The target is an ABM domain-containing protein, and the binder is a nanobody. The site of interest combines a helical surface with a neighbouring beta strand.

Target sequence: MAFAVVAQYQCAPADADTVRDALRKMRELVPSEPANLAYEAHEVVDRPGAFVLYECYTDRAGFEAHKVTDHFAELIRGTVFPLLKERTITMAETL

Starting nanobody: QVQLQESGGGLVQPGSSLRLSCAASGFTFDNPISAWVRQAPGKGPEWVSSILGEGSEIWYATSVKGRFSISRDNPSKTLYLQMNSLRPEDSAVYYCAREERRSPYESRFYRGQGTQVTVSS

Nothing here has been assayed: all structures and effects on binding are a model's predictions. Residues are numbered sequentially along each chain, not by an antibody scheme. Each candidate is made from the best design so far, the baseline, and compared with it.

Problem: What does S50N do to binding?

Solution: It weakens predicted binding. The edit trades a hydroxyl in the binder's CDR2 for a larger amide. Neither the starting design nor this candidate can be placed reliably on the target, so contacts cannot say why.

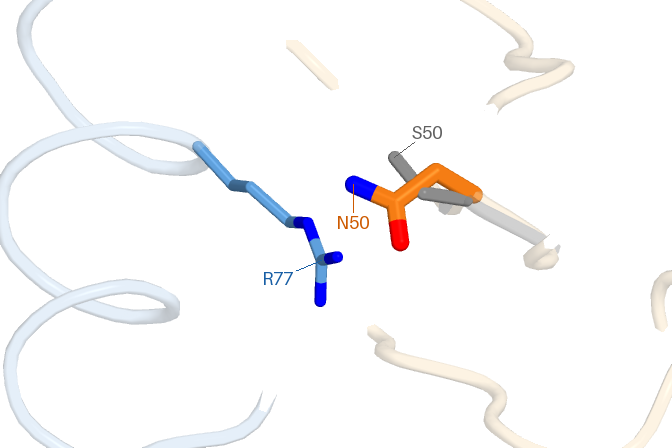
S50N near target Arg77, with the old binder overlaid on the new pose, the old side chain gray, the new one orange and target residues blue. Only one of the repeated predictions is pictured each time, with dashes for its possible hydrogen bonds; only those that persist from model to model count as bonds in the text.

Problem: Is F109E something I'd regret ordering?

Solution: Probably; modelled binding gets worse. An aromatic ring in CDR3 becomes a negative charge, and the binder still has no clear pose.

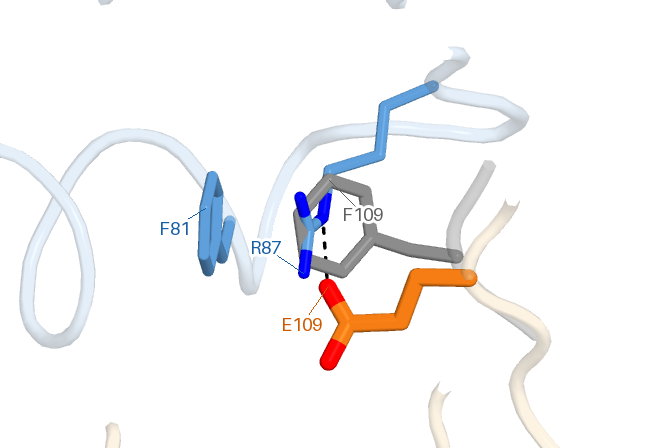
F109E overlaid near target Phe81 and Arg87.

Problem: Would the F109D candidate bind better or worse than the baseline?

Solution: Worse, by prediction, again without a dependable pose. Both acids do poorly, which hints that this position needs its ring or dislikes negative charge.

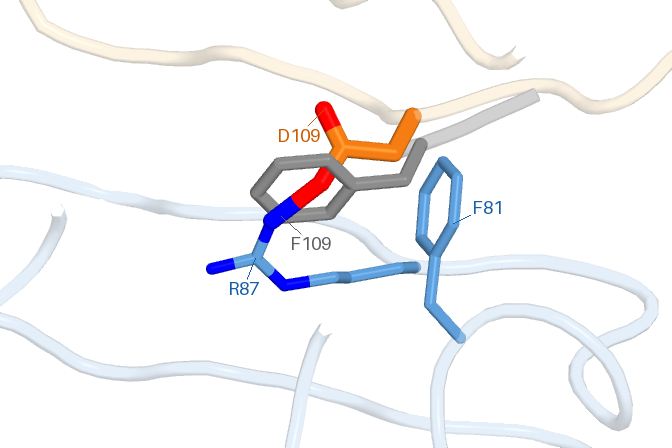
F109D overlaid near target Phe81 and Arg87.

Problem: What do S50N and F109W together do to binding?

Solution: They are predicted to weaken it. Tryptophan keeps position 109 aromatic, but the pose is unresolved and S50N is already unfavorable alone, so the larger ring cannot be judged.

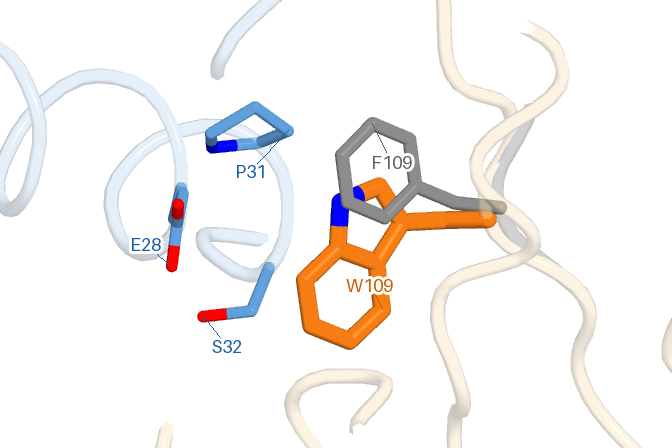
F109W overlaid near target Glu28, Pro31 and Ser32.

Problem: Would I regret ordering R101K with F109M?

Solution: Probably; computed binding drops. These CDR3 edits preserve a positive charge and a hydrophobic side chain, respectively, and there is no trustworthy structure to explain the loss.

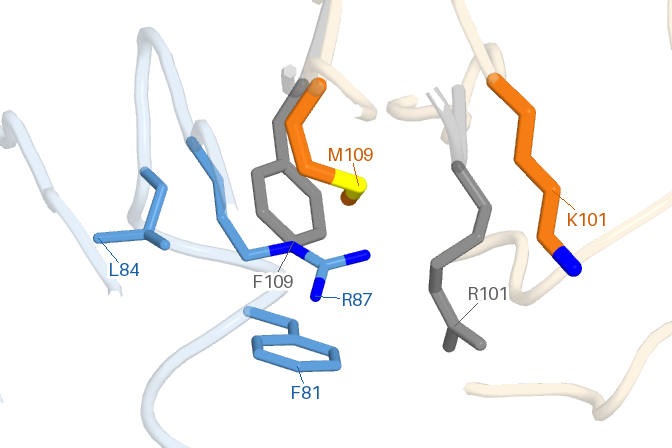
F109M and R101K overlaid near target Phe81, Leu84 and Arg87.

Problem: Would the S50R candidate bind better or worse?

Solution: It is expected to bind worse than the baseline. A long, positive side chain in CDR2 leaves the binder's placement uncertain.

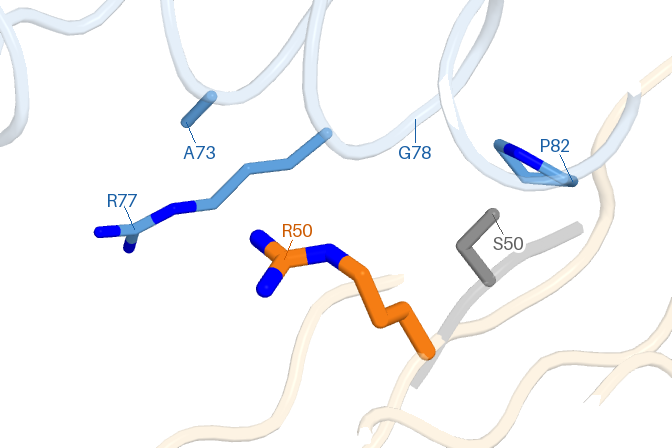
S50R with target Ala73, Arg77, Gly78 and Pro82.

Problem: What does S107D do to binding?

Solution: It lowers predicted affinity. The edit adds an acid beside the binder's Glu106 in CDR3, but what it faces on the target cannot be established.

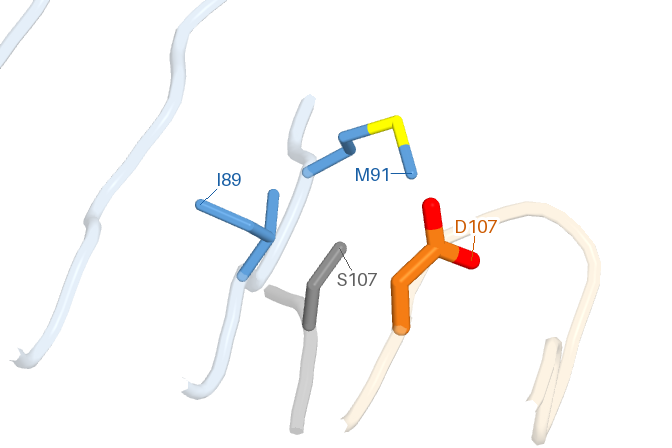
S107D overlaid near target Ile89 and Met91.

Problem: Is S50M plus S107D an order I'd regret?

Solution: Probably; modelled binding is worse. Adding a flexible, hydrophobic methionine neither rescues S107D nor settles the pose. The starting design remains the baseline.

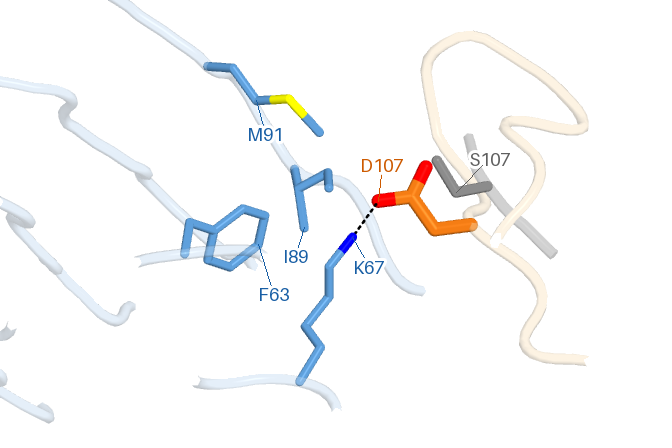
S107D overlaid near target Phe63, Lys67, Ile89 and Met91.

Problem: Would the E106Y candidate bind better or worse than the baseline?

Solution: Far better, by prediction, and E106Y is carried forward. The binder now has a defined pose, in which Tyr106 of CDR3 lies against target Glu86 and hydrogen-bonds to it. In this arrangement, the old glutamate would put two negative charges close together. Tyrosine plausibly removes that repulsion while supplying a hydrogen-bond donor and a broad packing surface.

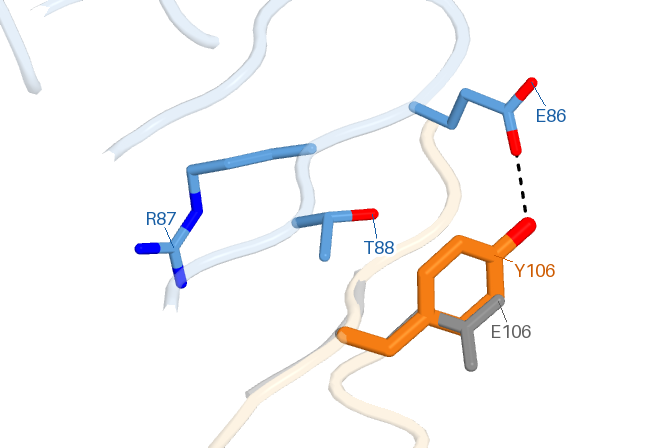
E106Y with target Glu86, Arg87 and Thr88.

Problem: What does A97W do to binding?

Solution: It weakens computed binding. Ala97, at the base of CDR3, rests on target Pro82. Tryptophan keeps that contact, touches target Phe81 and hydrogen-bonds to its backbone. However, binder Ala35 loses Pro82, binder Val37 moves from target Leu83 to Pro82, and binder Pro45 leaves target Asp15. The bulky ring seems to gain its contacts at its neighbours' expense.

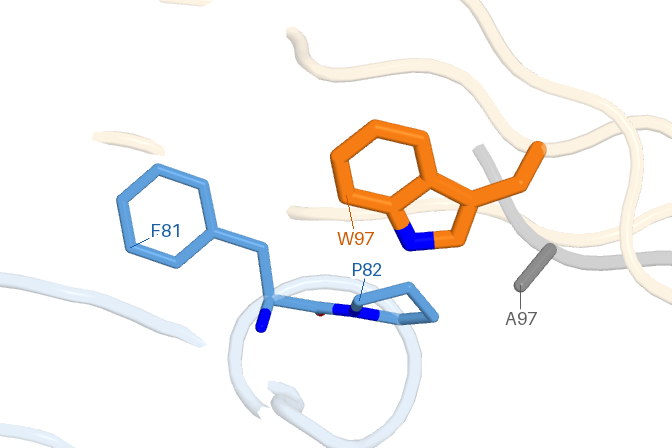
A97W with target Phe81 and Pro82.

Problem: Would I regret ordering S50F with R102L?

Solution: No, predicted binding improves greatly, and both edits join the baseline. Binder Ser50 hydrogen-bonds to the backbone of target Gly78, whereas Phe50 covers Ala73, Arg77 and Gly78. Small residues such as alanine and glycine leave room on a helix for a ring to lie flat.

The binder's framework adjusts too: Val37 moves from target Leu83 to Pro82, Pro45 moves from Asp15 to Thr18, and Trp47 trades its hydrogen bond to Gly78 for packing against Glu74. Position 102 in CDR3 makes no lasting target contact before or after, so Phe50 is the likelier contributor, though this candidate cannot separate the two.

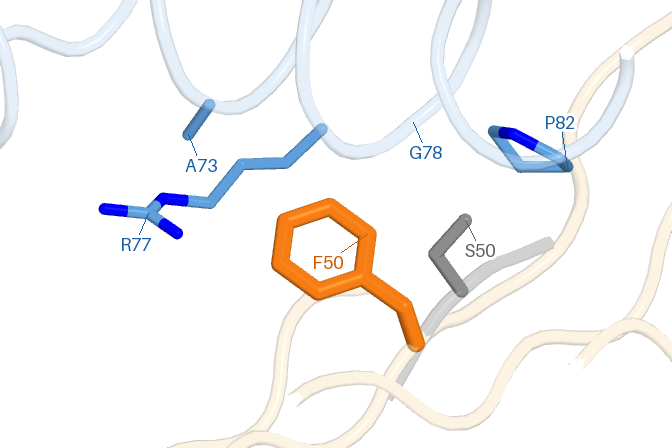
S50F with target Ala73, Arg77, Gly78 and Pro82.

Problem: Would the S107Q candidate bind better or worse?

Solution: Far worse than the baseline, the model predicts. Binder Ser107 forms a backbone-to-backbone hydrogen bond with target Arg87, and with glutamine the binder no longer has a reliable pose. Although that bond does not involve the side chain, a small residue may help the two backbones meet in this alignment.

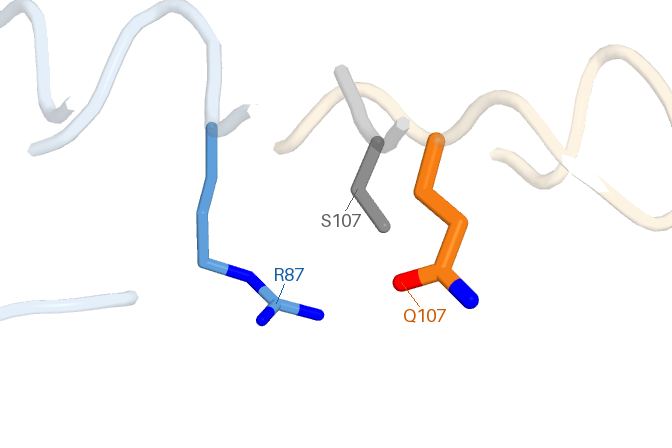
S107Q near target Arg87, with the candidate overlaid on the earlier pose.

Problem: What do Y106Q and F109W do to binding?

Solution: They sharply weaken predicted binding. Gln106 only grazes target Glu86, Arg87 and Thr88, giving up the tyrosine's hydrogen bond and packing. Binder Phe109 contacts target Phe81 and the stretch from Leu84 to Arg87. Trp109 keeps the backbone hydrogen bond to Lys85, but its packing shifts to Phe81, Pro82 and Leu84.

Binder Glu99 also loses its salt bridge with target Arg87, and binder Ile33 leaves Arg77, while Trp47 picks up target Thr79. The hold on the strand appears to loosen, and either edit could be responsible.

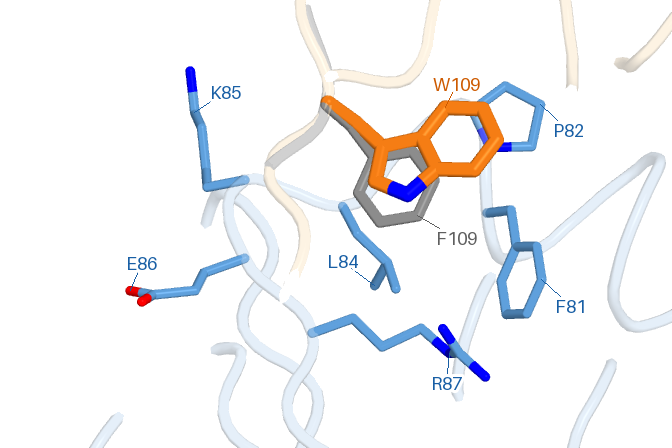
F109W with target Phe81, Pro82 and Leu84 through Arg87.

Problem: Is F29S plus F50S something I'd regret ordering?

Solution: Probably; computed binding gets much worse. Ser50 and Trp47 of the binder regain their hydrogen bonds to target Gly78, but the ring's packing is gone. Binder Leu52 loses target Arg77, Pro45 loses Thr18, and Trp59 slides from Asp70 to Arg77. This supports the idea that covering the helix is worth more than those bonds. Position 29 in CDR1 has no persistent target contact either way, though losing its ring could unsettle the loop.

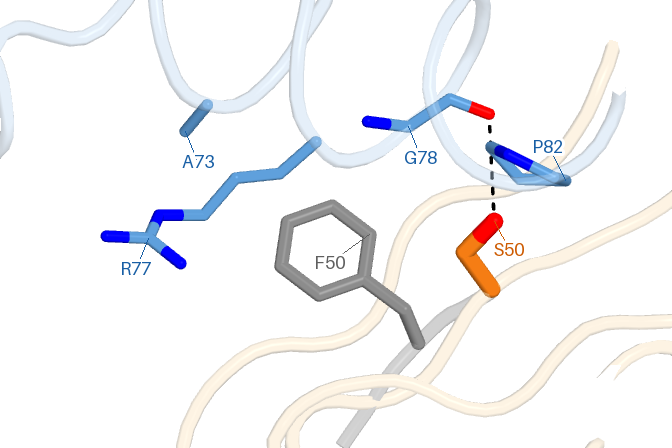
F50S with target Ala73, Arg77, Gly78 and Pro82.

Problem: Would a candidate with I33E and S107Y bind better or worse?

Solution: Far worse than the baseline, by prediction. Ile33 in CDR1 nestles against target Arg77 and Phe81, whereas Glu33 forms a salt bridge with Arg77. Tyr107 touches target Met91, and its backbone pairs with Ile89 instead of Arg87.

The whole pose shifts. Binder Tyr105 now pairs with the backbone of Met91, Tyr106 reaches target Thr88, and Trp47 moves from Glu74 to Pro82, while binder Ala35 and Pro45 lose Pro82 and Thr18, respectively. CDR3 appears to slip two residues along the strand, at a cost the new contacts do not repay. Neither edit can be blamed alone.

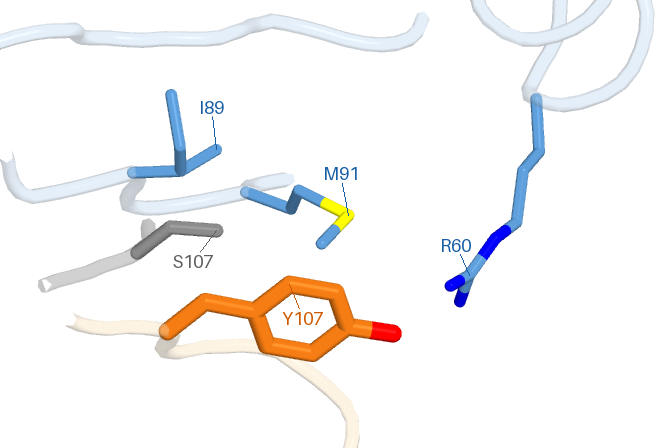
S107Y overlaid near target Arg60, Ile89 and Met91.

Problem: What does I33L do to binding?

Solution: It strengthens predicted binding and is kept. Leucine holds on to target Phe81 but exchanges Arg77 for Pro82. The binder's framework Arg111 also gains packing against target Leu83 and a hydrogen bond to its backbone. Leucine is the same size as isoleucine but branches farther from the backbone, which may fit this hydrophobic patch better.

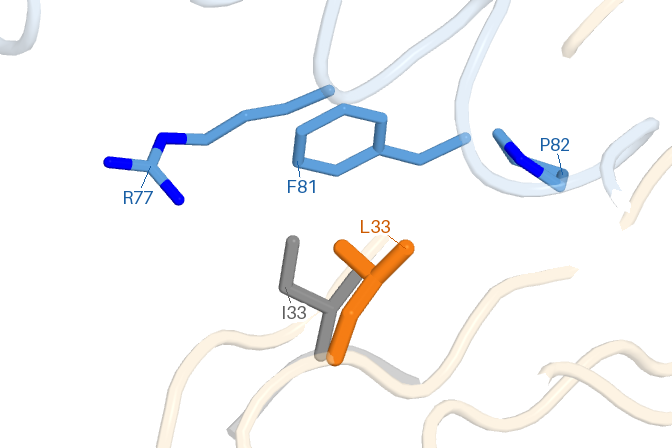
I33L with target Arg77, Phe81 and Pro82.

The best design overall carries I33L, S50F, R102L and E106Y. Its interface is modelled with confidence, and it is predicted to bind far better than the start.

Final nanobody: QVQLQESGGGLVQPGSSLRLSCAASGFTFDNPLSAWVRQAPGKGPEWVSFILGEGSEIWYATSVKGRFSISRDNPSKTLYLQMNSLRPEDSAVYYCAREERLSPYYSRFYRGQGTQVTVSS

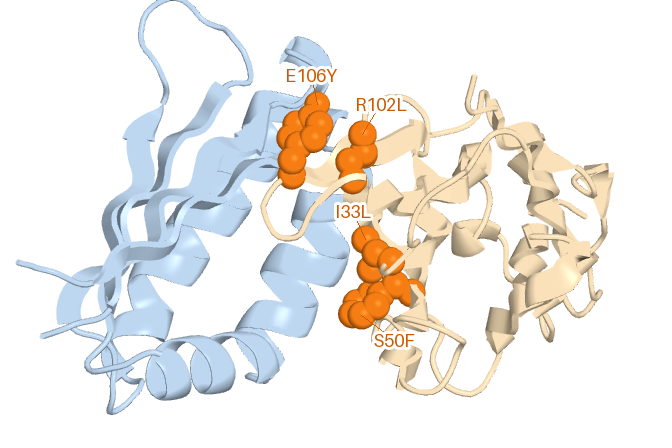
The final complex, with the target pale blue, the binder pale orange and side chains that differ from the start as orange spheres.

So what does this target want? Along its strand, the predictions favor backbone pairing with CDR3: binder Tyr105, Ser107 and Phe109 bond to target Ile89, Arg87 and Lys85, respectively. Around that pairing, they favor tyrosine at 106 against target Glu86 and phenylalanine at 109 spanning helix and strand. The best design also has opposite charges matched, binder Glu99 with target Arg87 and binder Arg111 with target Asp15.

On the helical surface, the predictions favor well-fitted hydrophobic side chains. An aromatic ring at binder position 50 covers target Ala73, Arg77 and Gly78, flanked by the binder's Trp47, Leu52 and Trp59. Leucine at 33 joins binder Ala35, Val37 and Ala97 around target Pro82.

The predictions argue against acids at 106 or 109, a bulky residue at 97, and replacing the small serine at 107. They also caution against chasing an extra hydrogen bond or salt bridge when it comes with disrupted packing nearby.